# Side-chain substitutions in a nanobody against a winged helix protein

The target is a winged helix DNA-binding domain-containing protein.

Target sequence: MPDPGLDPVIHTEARLRVVSALSALGRGDRISFPRLQQLLDMTAGNLSTHLRRLEEADYVTITKTHEGRTPATYVELSDTGRAALDRYTRALRALLGGQL

Starting nanobody, numbered sequentially along the chain: QVQLQESGGGLVQAGGSLRLSCAASGSISNILDMGWYRQAPGKQRELLASIFVSGLKYYADSVKDRFTISRDNAKNTVYLQINSLKPEDTAVYYCNSLTFLGGLSFALYWGQGTQVTVSS

Predicted starting complex, target first:
């Protein structure tokens, strides 16, 4: 049985790093894909793969737009994703510190 | 390794307030959140509040009307403002950090605690 407190979408090193970085932005703030790639030191393919998994869970919002003729991709943590990270962190605390 | 130092405890009359501080040092860049617990004699340690790296806050239902957690990033310090204190709030108050160690490894680091005693 999967552990209901450790969300498998978040519980990978790569996606935890993505969600944590996005959560450090203010609510309503977003970051461009190249800037997020640079911040996390990930290849574009690696980051793109993990963002798709997070988007499928509704944890991130990916906005594709144009700045003039130049395509641009922006990423932000959704309200659902913020709640999921909160649940994940509380579950992690319970597993690590629930026995005193 | 993360070291945590609490301060601000003491003896206070019922209805009073205290501001607890927790200064973090060492390997602080990987802290995911910091929290406050308390433990009264003969009771289990209970989580009161935590603040995530994003600034998102959690409060236990028992204290959410009276306690406020906050963070000063420049000082790597987290505060717990505890208002309208009651004798039942008498306990040792502990700060801790949830820290990501890499490779899906995590640790909780604890301070030594600060005593809060509320007299009637």

All structures and binding outcomes described here were computed, and none was measured.

## Trial 1: S54F

S54F, in CDR2, left predicted binding unchanged. Ser54 had rested against the target's Ser23, and the phenylalanine lay against neighbouring Ala24 instead. The larger side chain seemed only to exchange one helix contact for another, and the starting design remained the parent.

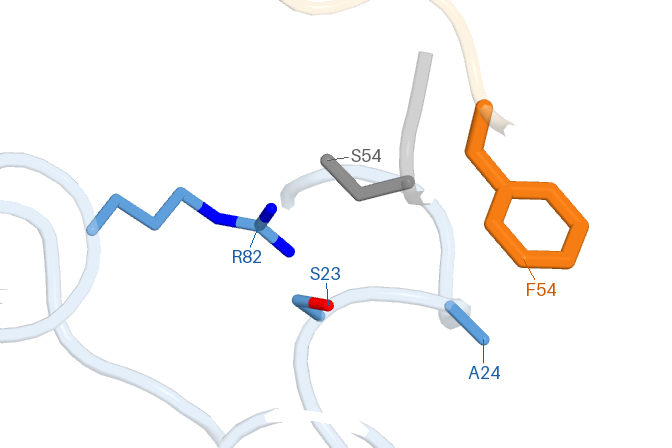
S54F beside target Ser23, Ala24 and Arg82, with the old side chain in gray, the new in orange and target residues in blue. In every panel, a dashed line is a polar contact in that particular model; only those that persist from model to model count as bonds in the text.

## Trial 2: Y58D

With Y58D, also in CDR2, predicted affinity rose sharply. Tyr58 had packed against the target's Arg90, whereas aspartate formed a salt bridge with it, probably a better match for the positive charge. The loop also adjusted: Phe52 reached target Arg90, Val53 met target Ala24, and Ser54 gave up target Ser23 for a hydrogen bond to Asp86. This variant became the parent.

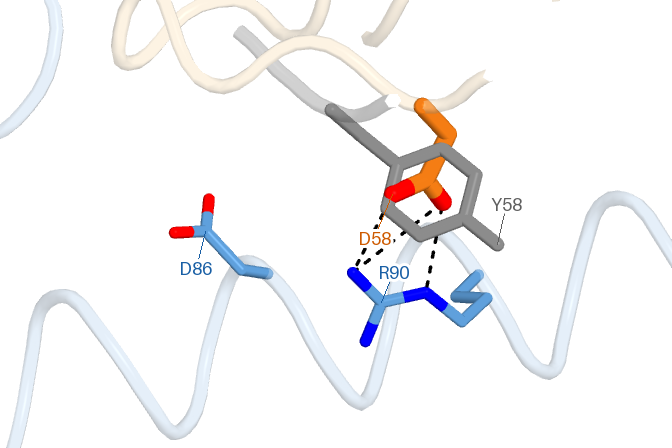
Y58D with target Asp86 and Arg90.

## Trial 3: L32A

The CDR1 substitution L32A gave a much poorer predicted binder. Leu32 had only grazed the target's Leu16, Ser20, Thr89 and Leu92, and alanine kept just the light touch on Thr89. Binder Val53 lost target Ala24, while Phe100 and Gly103 lost target Glu13, which Leu104 picked up. These wider changes suggested that the leucine supported the surrounding loops, and it was retained.

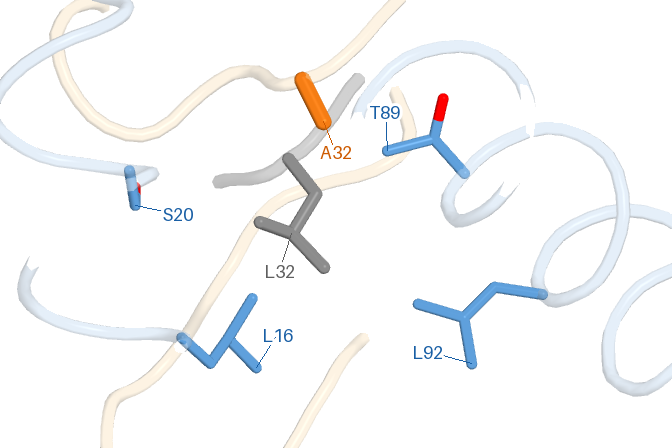
L32A with target Leu16, Ser20, Thr89 and Leu92.

## Trial 4: G103N

Predicted binding held steady with G103N, in CDR3. Glycine and asparagine both hydrogen-bonded to the target's Glu13 through the backbone, which plausibly explained why the added side chain mattered little. The parent kept its glycine.

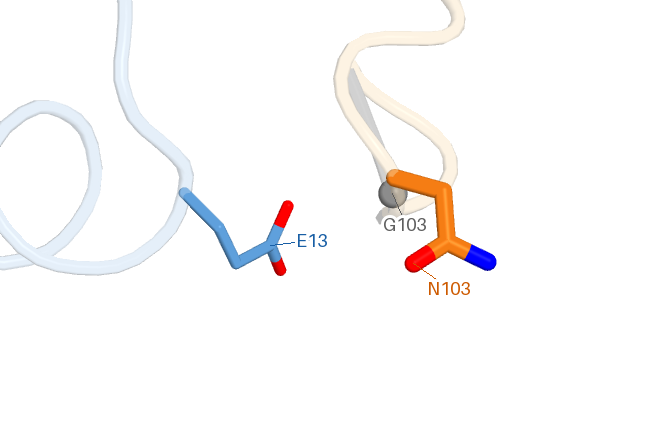
G103N with target Glu13.

## Trial 5: L32A/S54D/L56T

L32A/S54D/L56T, spanning CDR1 and CDR2, greatly reduced predicted binding and was discarded. No reliable complex emerged. In the parent, Ser54 had hydrogen-bonded to the target's Asp86 and Leu56 had packed against it. An aspartate at 54 might have repelled that carboxylate, but L32A was already damaging alone, so the CDR2 substitutions could not be judged.

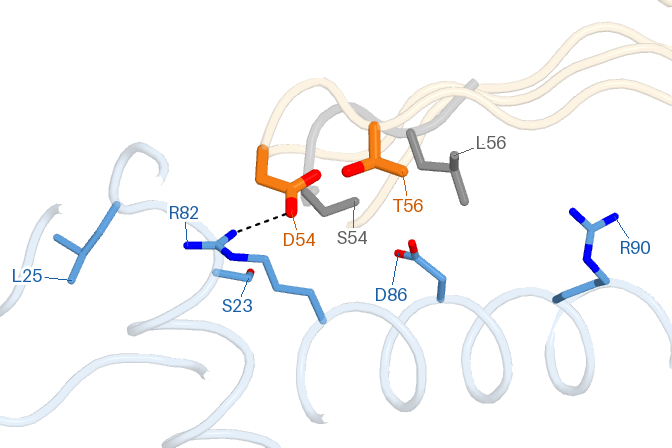
S54D and L56T with target Ser23, Leu25, Arg82, Asp86 and Arg90.

## Trial 6: F106E

F106E, in CDR3, made no appreciable difference to predicted affinity. Phe106 had covered the target's His11, Leu16, Leu92 and Leu96, a largely hydrophobic patch where glutamate found no lasting partner. Other binder residues may have compensated: Leu32 packed against target Leu16, Tyr37 against Leu100, and Leu104 left His11 and Thr12 for Leu96. Binder Gly103 lost its hydrogen bond to target Glu13. The parent stood.

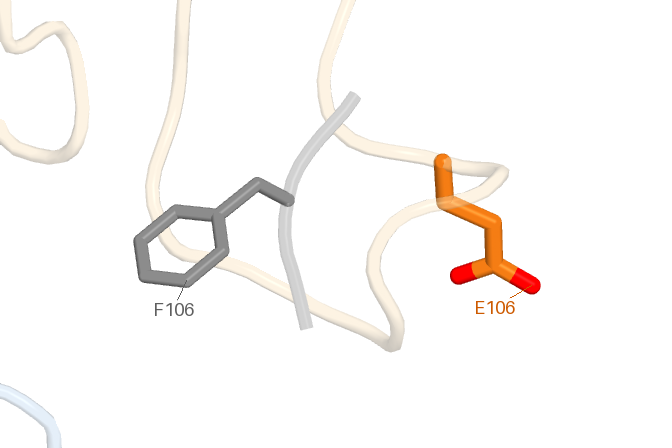
F106E with the old binder laid onto the new pose, and no target residue near enough to be drawn.

## Trial 7: L98W

Predicted affinity fell steeply with L98W, in CDR3. Leu98 had packed against the target's Leu92 and Arg93, but the tryptophan variant could not be placed with confidence. The indole was probably too bulky for a space that suited leucine, and it was not adopted.

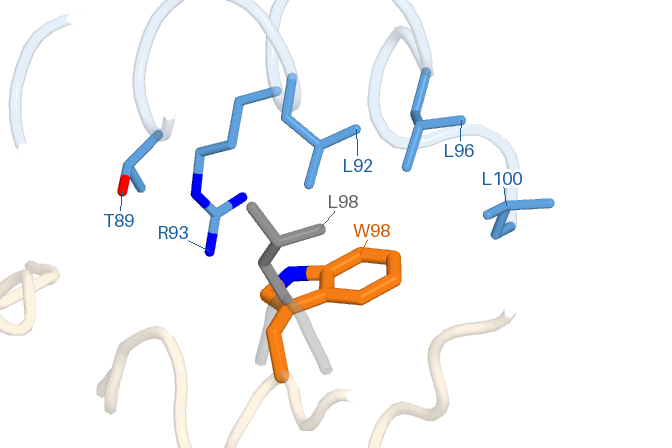
L98W with target Thr89, Leu92, Arg93, Leu96 and Leu100.

## Trial 8: D33S/L56F/G103R

D33S/L56F/G103R, which altered every CDR, was a far poorer predicted binder and was dropped. Its position on the target was uncertain. Asp33 had packed against the target's Thr89 and formed a salt bridge with Arg93, which serine could not reproduce. Yet the residues contacting target Asp86 and Glu13 changed too, so the lost charge was only one possible cause.

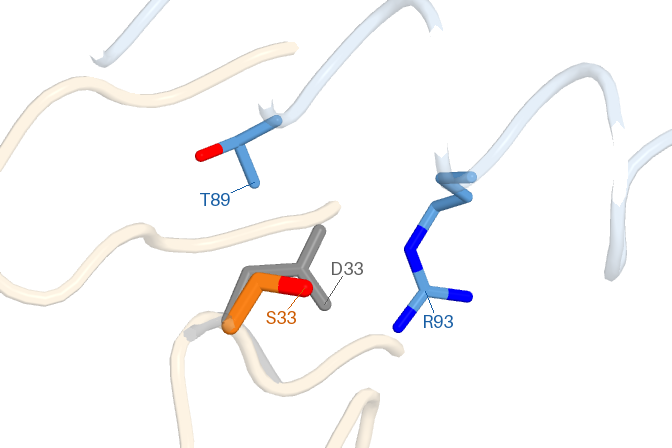
D33S with target Thr89 and Arg93, the variant laid onto the earlier design's pose.

## Trial 9: G102P

G102P, in CDR3, improved predicted binding. Like the glycine, proline only brushed the target's Glu13, while nearby binder Phe100 exchanged target Glu13 for Ser20. Proline restricts the backbone, so it may have helped by holding the loop in a favorable shape. The variant became the parent.

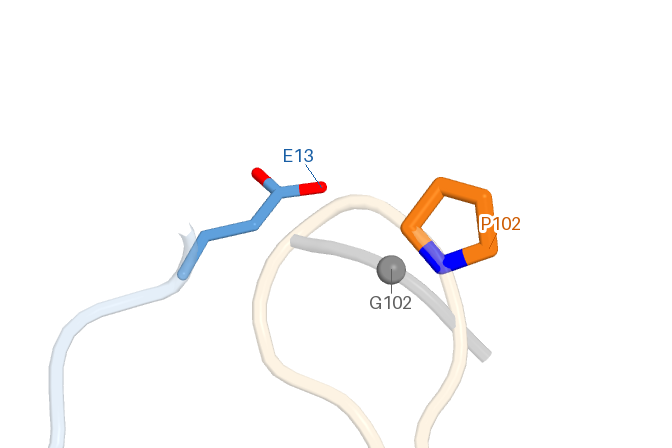
G102P with target Glu13.

## Trial 10: D33H/V53I/F100Y

Predicted binding was essentially unchanged by D33H/V53I/F100Y, and the parent was kept. His33 packed against the target's Thr89 and Arg93 without the former salt bridge. Ile53 added target Ser20 to the valine's contact with Ala24, and Tyr100 lay against target Leu16, Arg17 and Ser20 as phenylalanine had. The salt bridge was thus dispensable in this combination, although gains and losses might have cancelled.

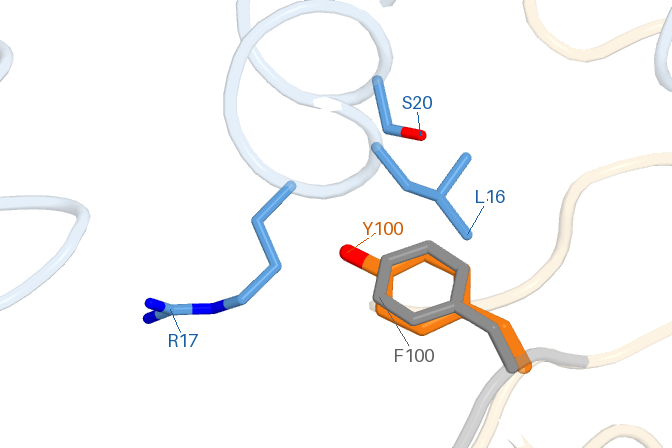
F100Y with target Leu16, Arg17 and Ser20.

## Trial 11: F100L

F100L, in CDR3, neither raised nor lowered predicted affinity appreciably. Leucine retained the target's Leu16 and Arg17 but no longer reached Ser20. Meanwhile, binder Leu32 packed against target Leu16 and binder Leu104 against target Glu13. Nonpolar bulk appeared to suffice without an aromatic ring, but Phe100 stayed.

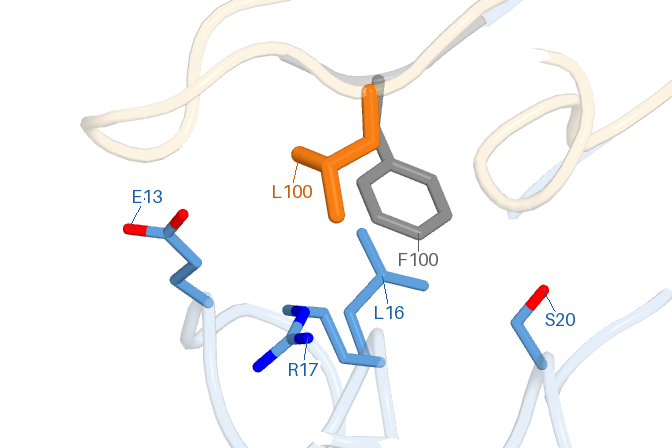
F100L with target Glu13, Leu16, Arg17 and Ser20.

## Trial 12: G35Q/L98Q/P102V

G35Q/L98Q/P102V, in CDR1 and CDR3, caused a large fall in predicted affinity and was set aside. No dependable binding mode was found. Gly35 had lain at the edge of the target's Arg93, and Leu98 against Leu92 and Arg93. Crowding at 35, polarity at 98 and loss of the proline could each have contributed.

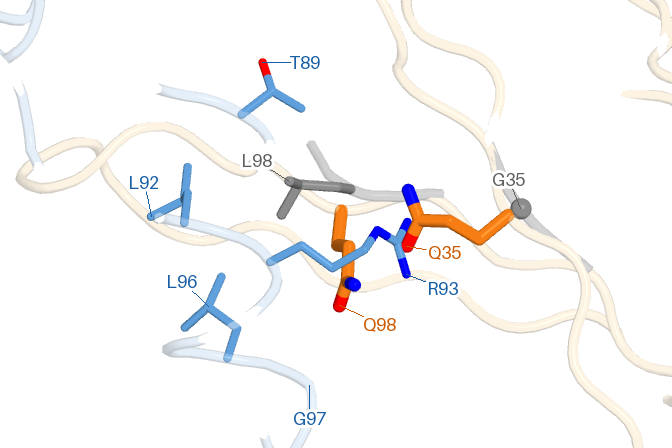
L98Q and G35Q with target Thr89, Leu92, Arg93, Leu96 and Gly97, the variant laid onto the earlier design's pose.

## Trial 13: L32F

Enlarging the CDR1 leucine through L32F reduced predicted binding markedly. Leu32 had lightly touched the target's Leu16, Ser20, Leu85, Tyr88, Thr89 and Leu92. Phenylalanine packed more firmly against Leu16 and Leu92, while binder Phe100 shifted from target Ser20 to Glu13. The ring may have disturbed the fit of CDR3, and it was not kept.

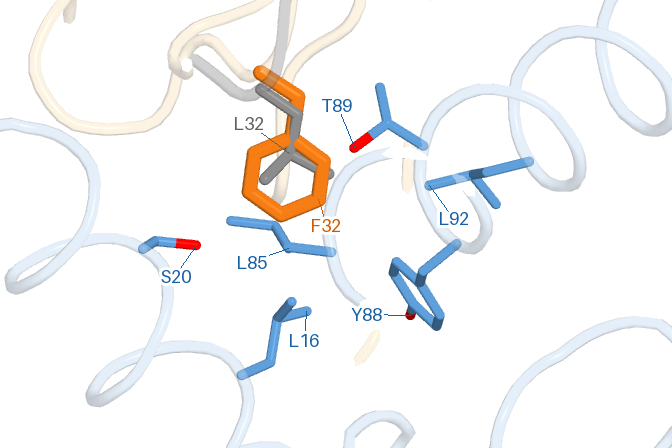
L32F with target Leu16, Ser20, Leu85, Tyr88, Thr89 and Leu92.

## Trial 14: L32I

L32I likewise gave a much poorer predicted binder. Isoleucine packed against the target's Thr89 in place of leucine's broad, light contact, and binder Phe100 again lost target Ser20. Since smaller, larger and isomeric side chains had all fared badly, the position apparently required leucine's particular shape. Leu32 remained.

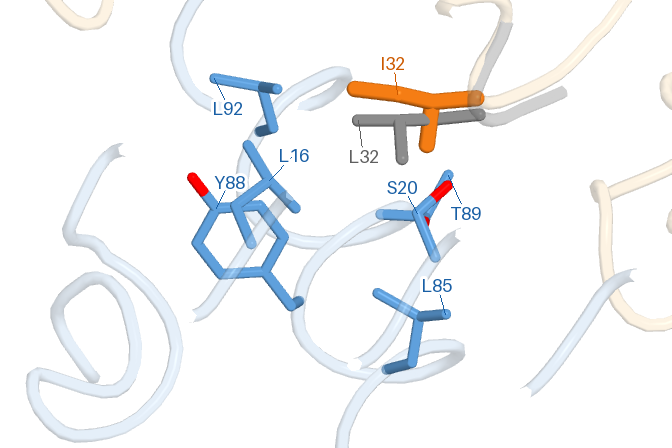
L32I with target Leu16, Ser20, Leu85, Tyr88, Thr89 and Leu92.

## Trial 15: F52D/P102R/L104T

Predicted binding was severely reduced by F52D/P102R/L104T, in CDR2 and CDR3. The variant had no well-defined placement and was abandoned. Phe52 had spanned the target's Asp86, Thr89 and Arg90, and Leu104 had covered His11 and Thr12. Smaller, polar replacements probably weakened that packing, but the proline was removed as well, and the effects could not be separated.

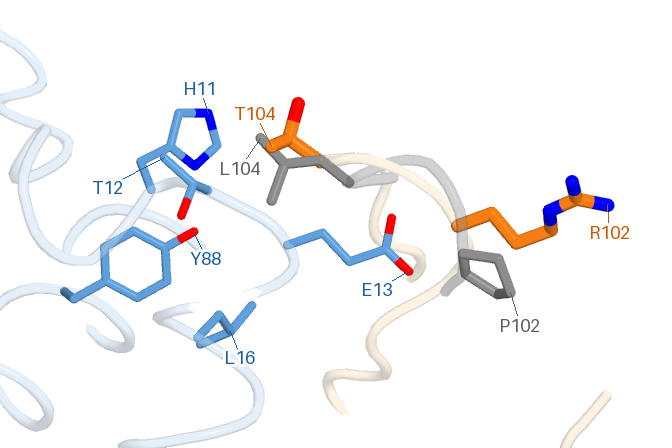
L104T and P102R with target His11, Thr12, Glu13, Leu16 and Tyr88.

## Trial 16: I31N/N96W/G103Y

With I31N/N96W/G103Y, in CDR1 and CDR3, predicted affinity dropped heavily, so the parent was retained. Ile31 had skimmed the target's Ser20, Asn96 had hydrogen-bonded to Arg93, and the Gly103 backbone had done so to Glu13. Without a trustworthy model of the new complex, the contacts could not identify a cause.

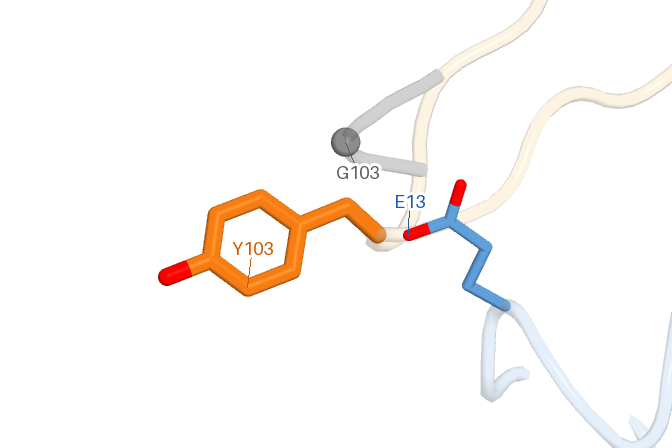
G103Y with target Glu13, the variant laid onto the earlier design's pose.

## Trial 17: F106I

F106I was about as good a predicted binder as the parent, which stayed in place. In this parent, Phe106 had contacted the target's His11, Leu16 and Leu92, whereas isoleucine packed against Leu92 and Leu96. Together with the glutamate result, this suggested a permissive position.

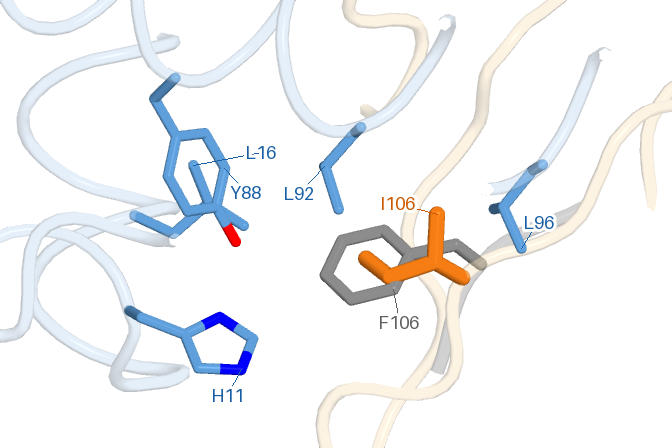
F106I with target His11, Leu16, Tyr88, Leu92 and Leu96.

## Trial 18: D33E/N96W/L108F

Predicted affinity rose with D33E/N96W/L108F, in CDR1 and CDR3, and the variant became the parent. Glu33 kept the aspartate's contact with target Thr89 and its salt bridge to Arg93, and also packed against that arginine. Phe108 extended the leucine's contact with target Leu96 to Arg93 and Gly97. Trp96 only grazed target Arg93, which lost its hydrogen bonds from binder Asn96 and Tyr37 but gained a salt bridge from Asp58. Binder Arg45 also met target Leu100, and the Ser54 backbone hydrogen-bonded to target Ser23.

Better packing and charge pairing around the arginine may have outweighed the lost hydrogen bonds, though no single substitution could be credited. Trp96, also present in trial 16, was evidently acceptable in this company.

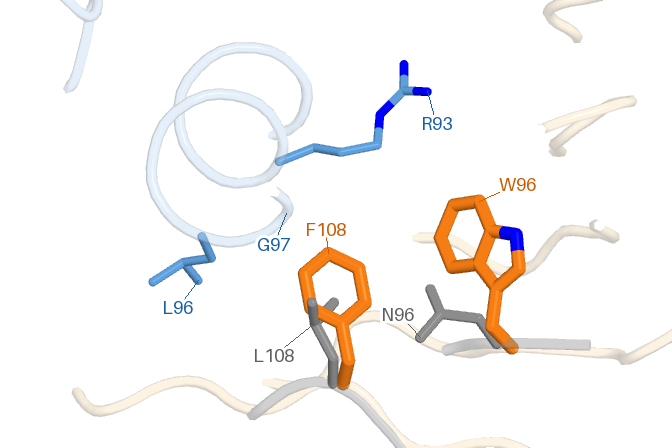
L108F and N96W with target Arg93, Leu96 and Gly97.

## Trial 19: L56T

L56T, in CDR2, left predicted binding much as it was. Threonine preserved the leucine's packing against the target's Asp86 and added a hydrogen bond to it, while binder Phe52 lost target Thr89. The changes may have offset each other, and Leu56 was kept.

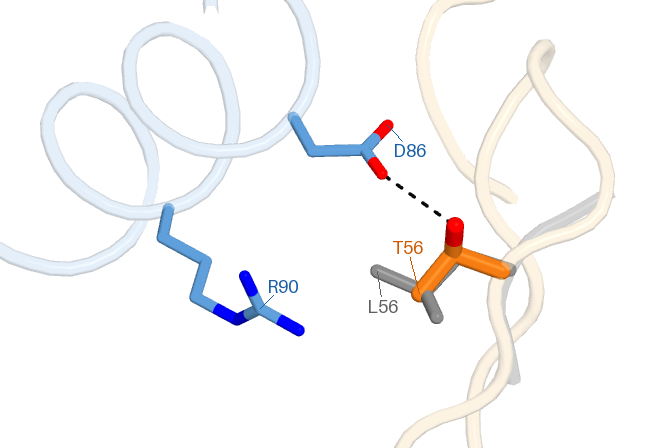
L56T with target Asp86 and Arg90.

## What the predictions favor

The best design came from trial 18 and carried D33E/Y58D/N96W/G102P/L108F. It was a far better predicted binder than the starting nanobody, with a confidently modelled interface.

Final sequence: QVQLQESGGGLVQAGGSLRLSCAASGSISNILEMGWYRQAPGKQRELLASIFVSGLKDYADSVKDRFTISRDNAKNTVYLQINSLKPEDTAVYYCWSLTFLPGLSFAFYWGQGTQVTVSS

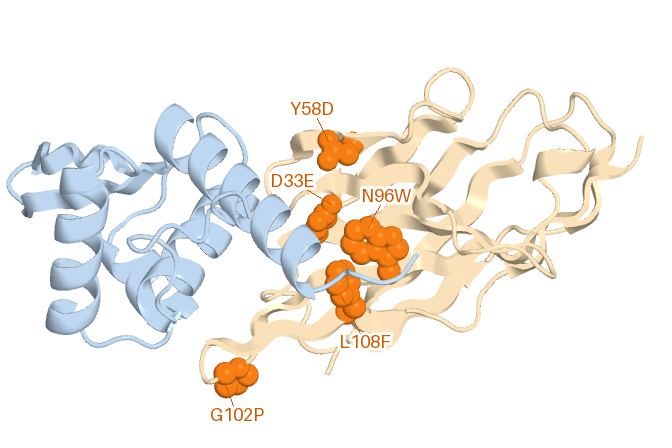
The final complex, with the target in pale blue, the binder in pale orange and side chains that differ from the start as orange spheres.

The predictions favored acidic side chains facing the target's Arg90 and Arg93. Binder Asp58, the clearest single gain, ultimately paired with both. Glu33 also paired with Arg93, although histidine was tolerated there in combination. Nearby, binder Phe52, Ser54 and Leu56 met target Asp86 through packing and hydrogen bonding.

Nonpolar side chains carried much of the remaining interface: binder Leu98 on target Leu92 and Arg93, Phe108 on Arg93, Leu96 and Gly97, Phe100 on Leu16, Arg17 and Ser20, and Leu104 on His11 and Thr12. Proline was preferred to glycine at binder position 102, beside the backbone hydrogen bond from 103 to target Glu13. Binder positions 54, 56, 100, 103 and 106 each accepted a substitution with little predicted effect.

The changes to avoid, on these predictions, were tryptophan at binder position 98 and replacement of Leu32, whose light contacts understated its importance. Polar replacements at 52, 98 and 104 warranted caution, but were tried only in combinations.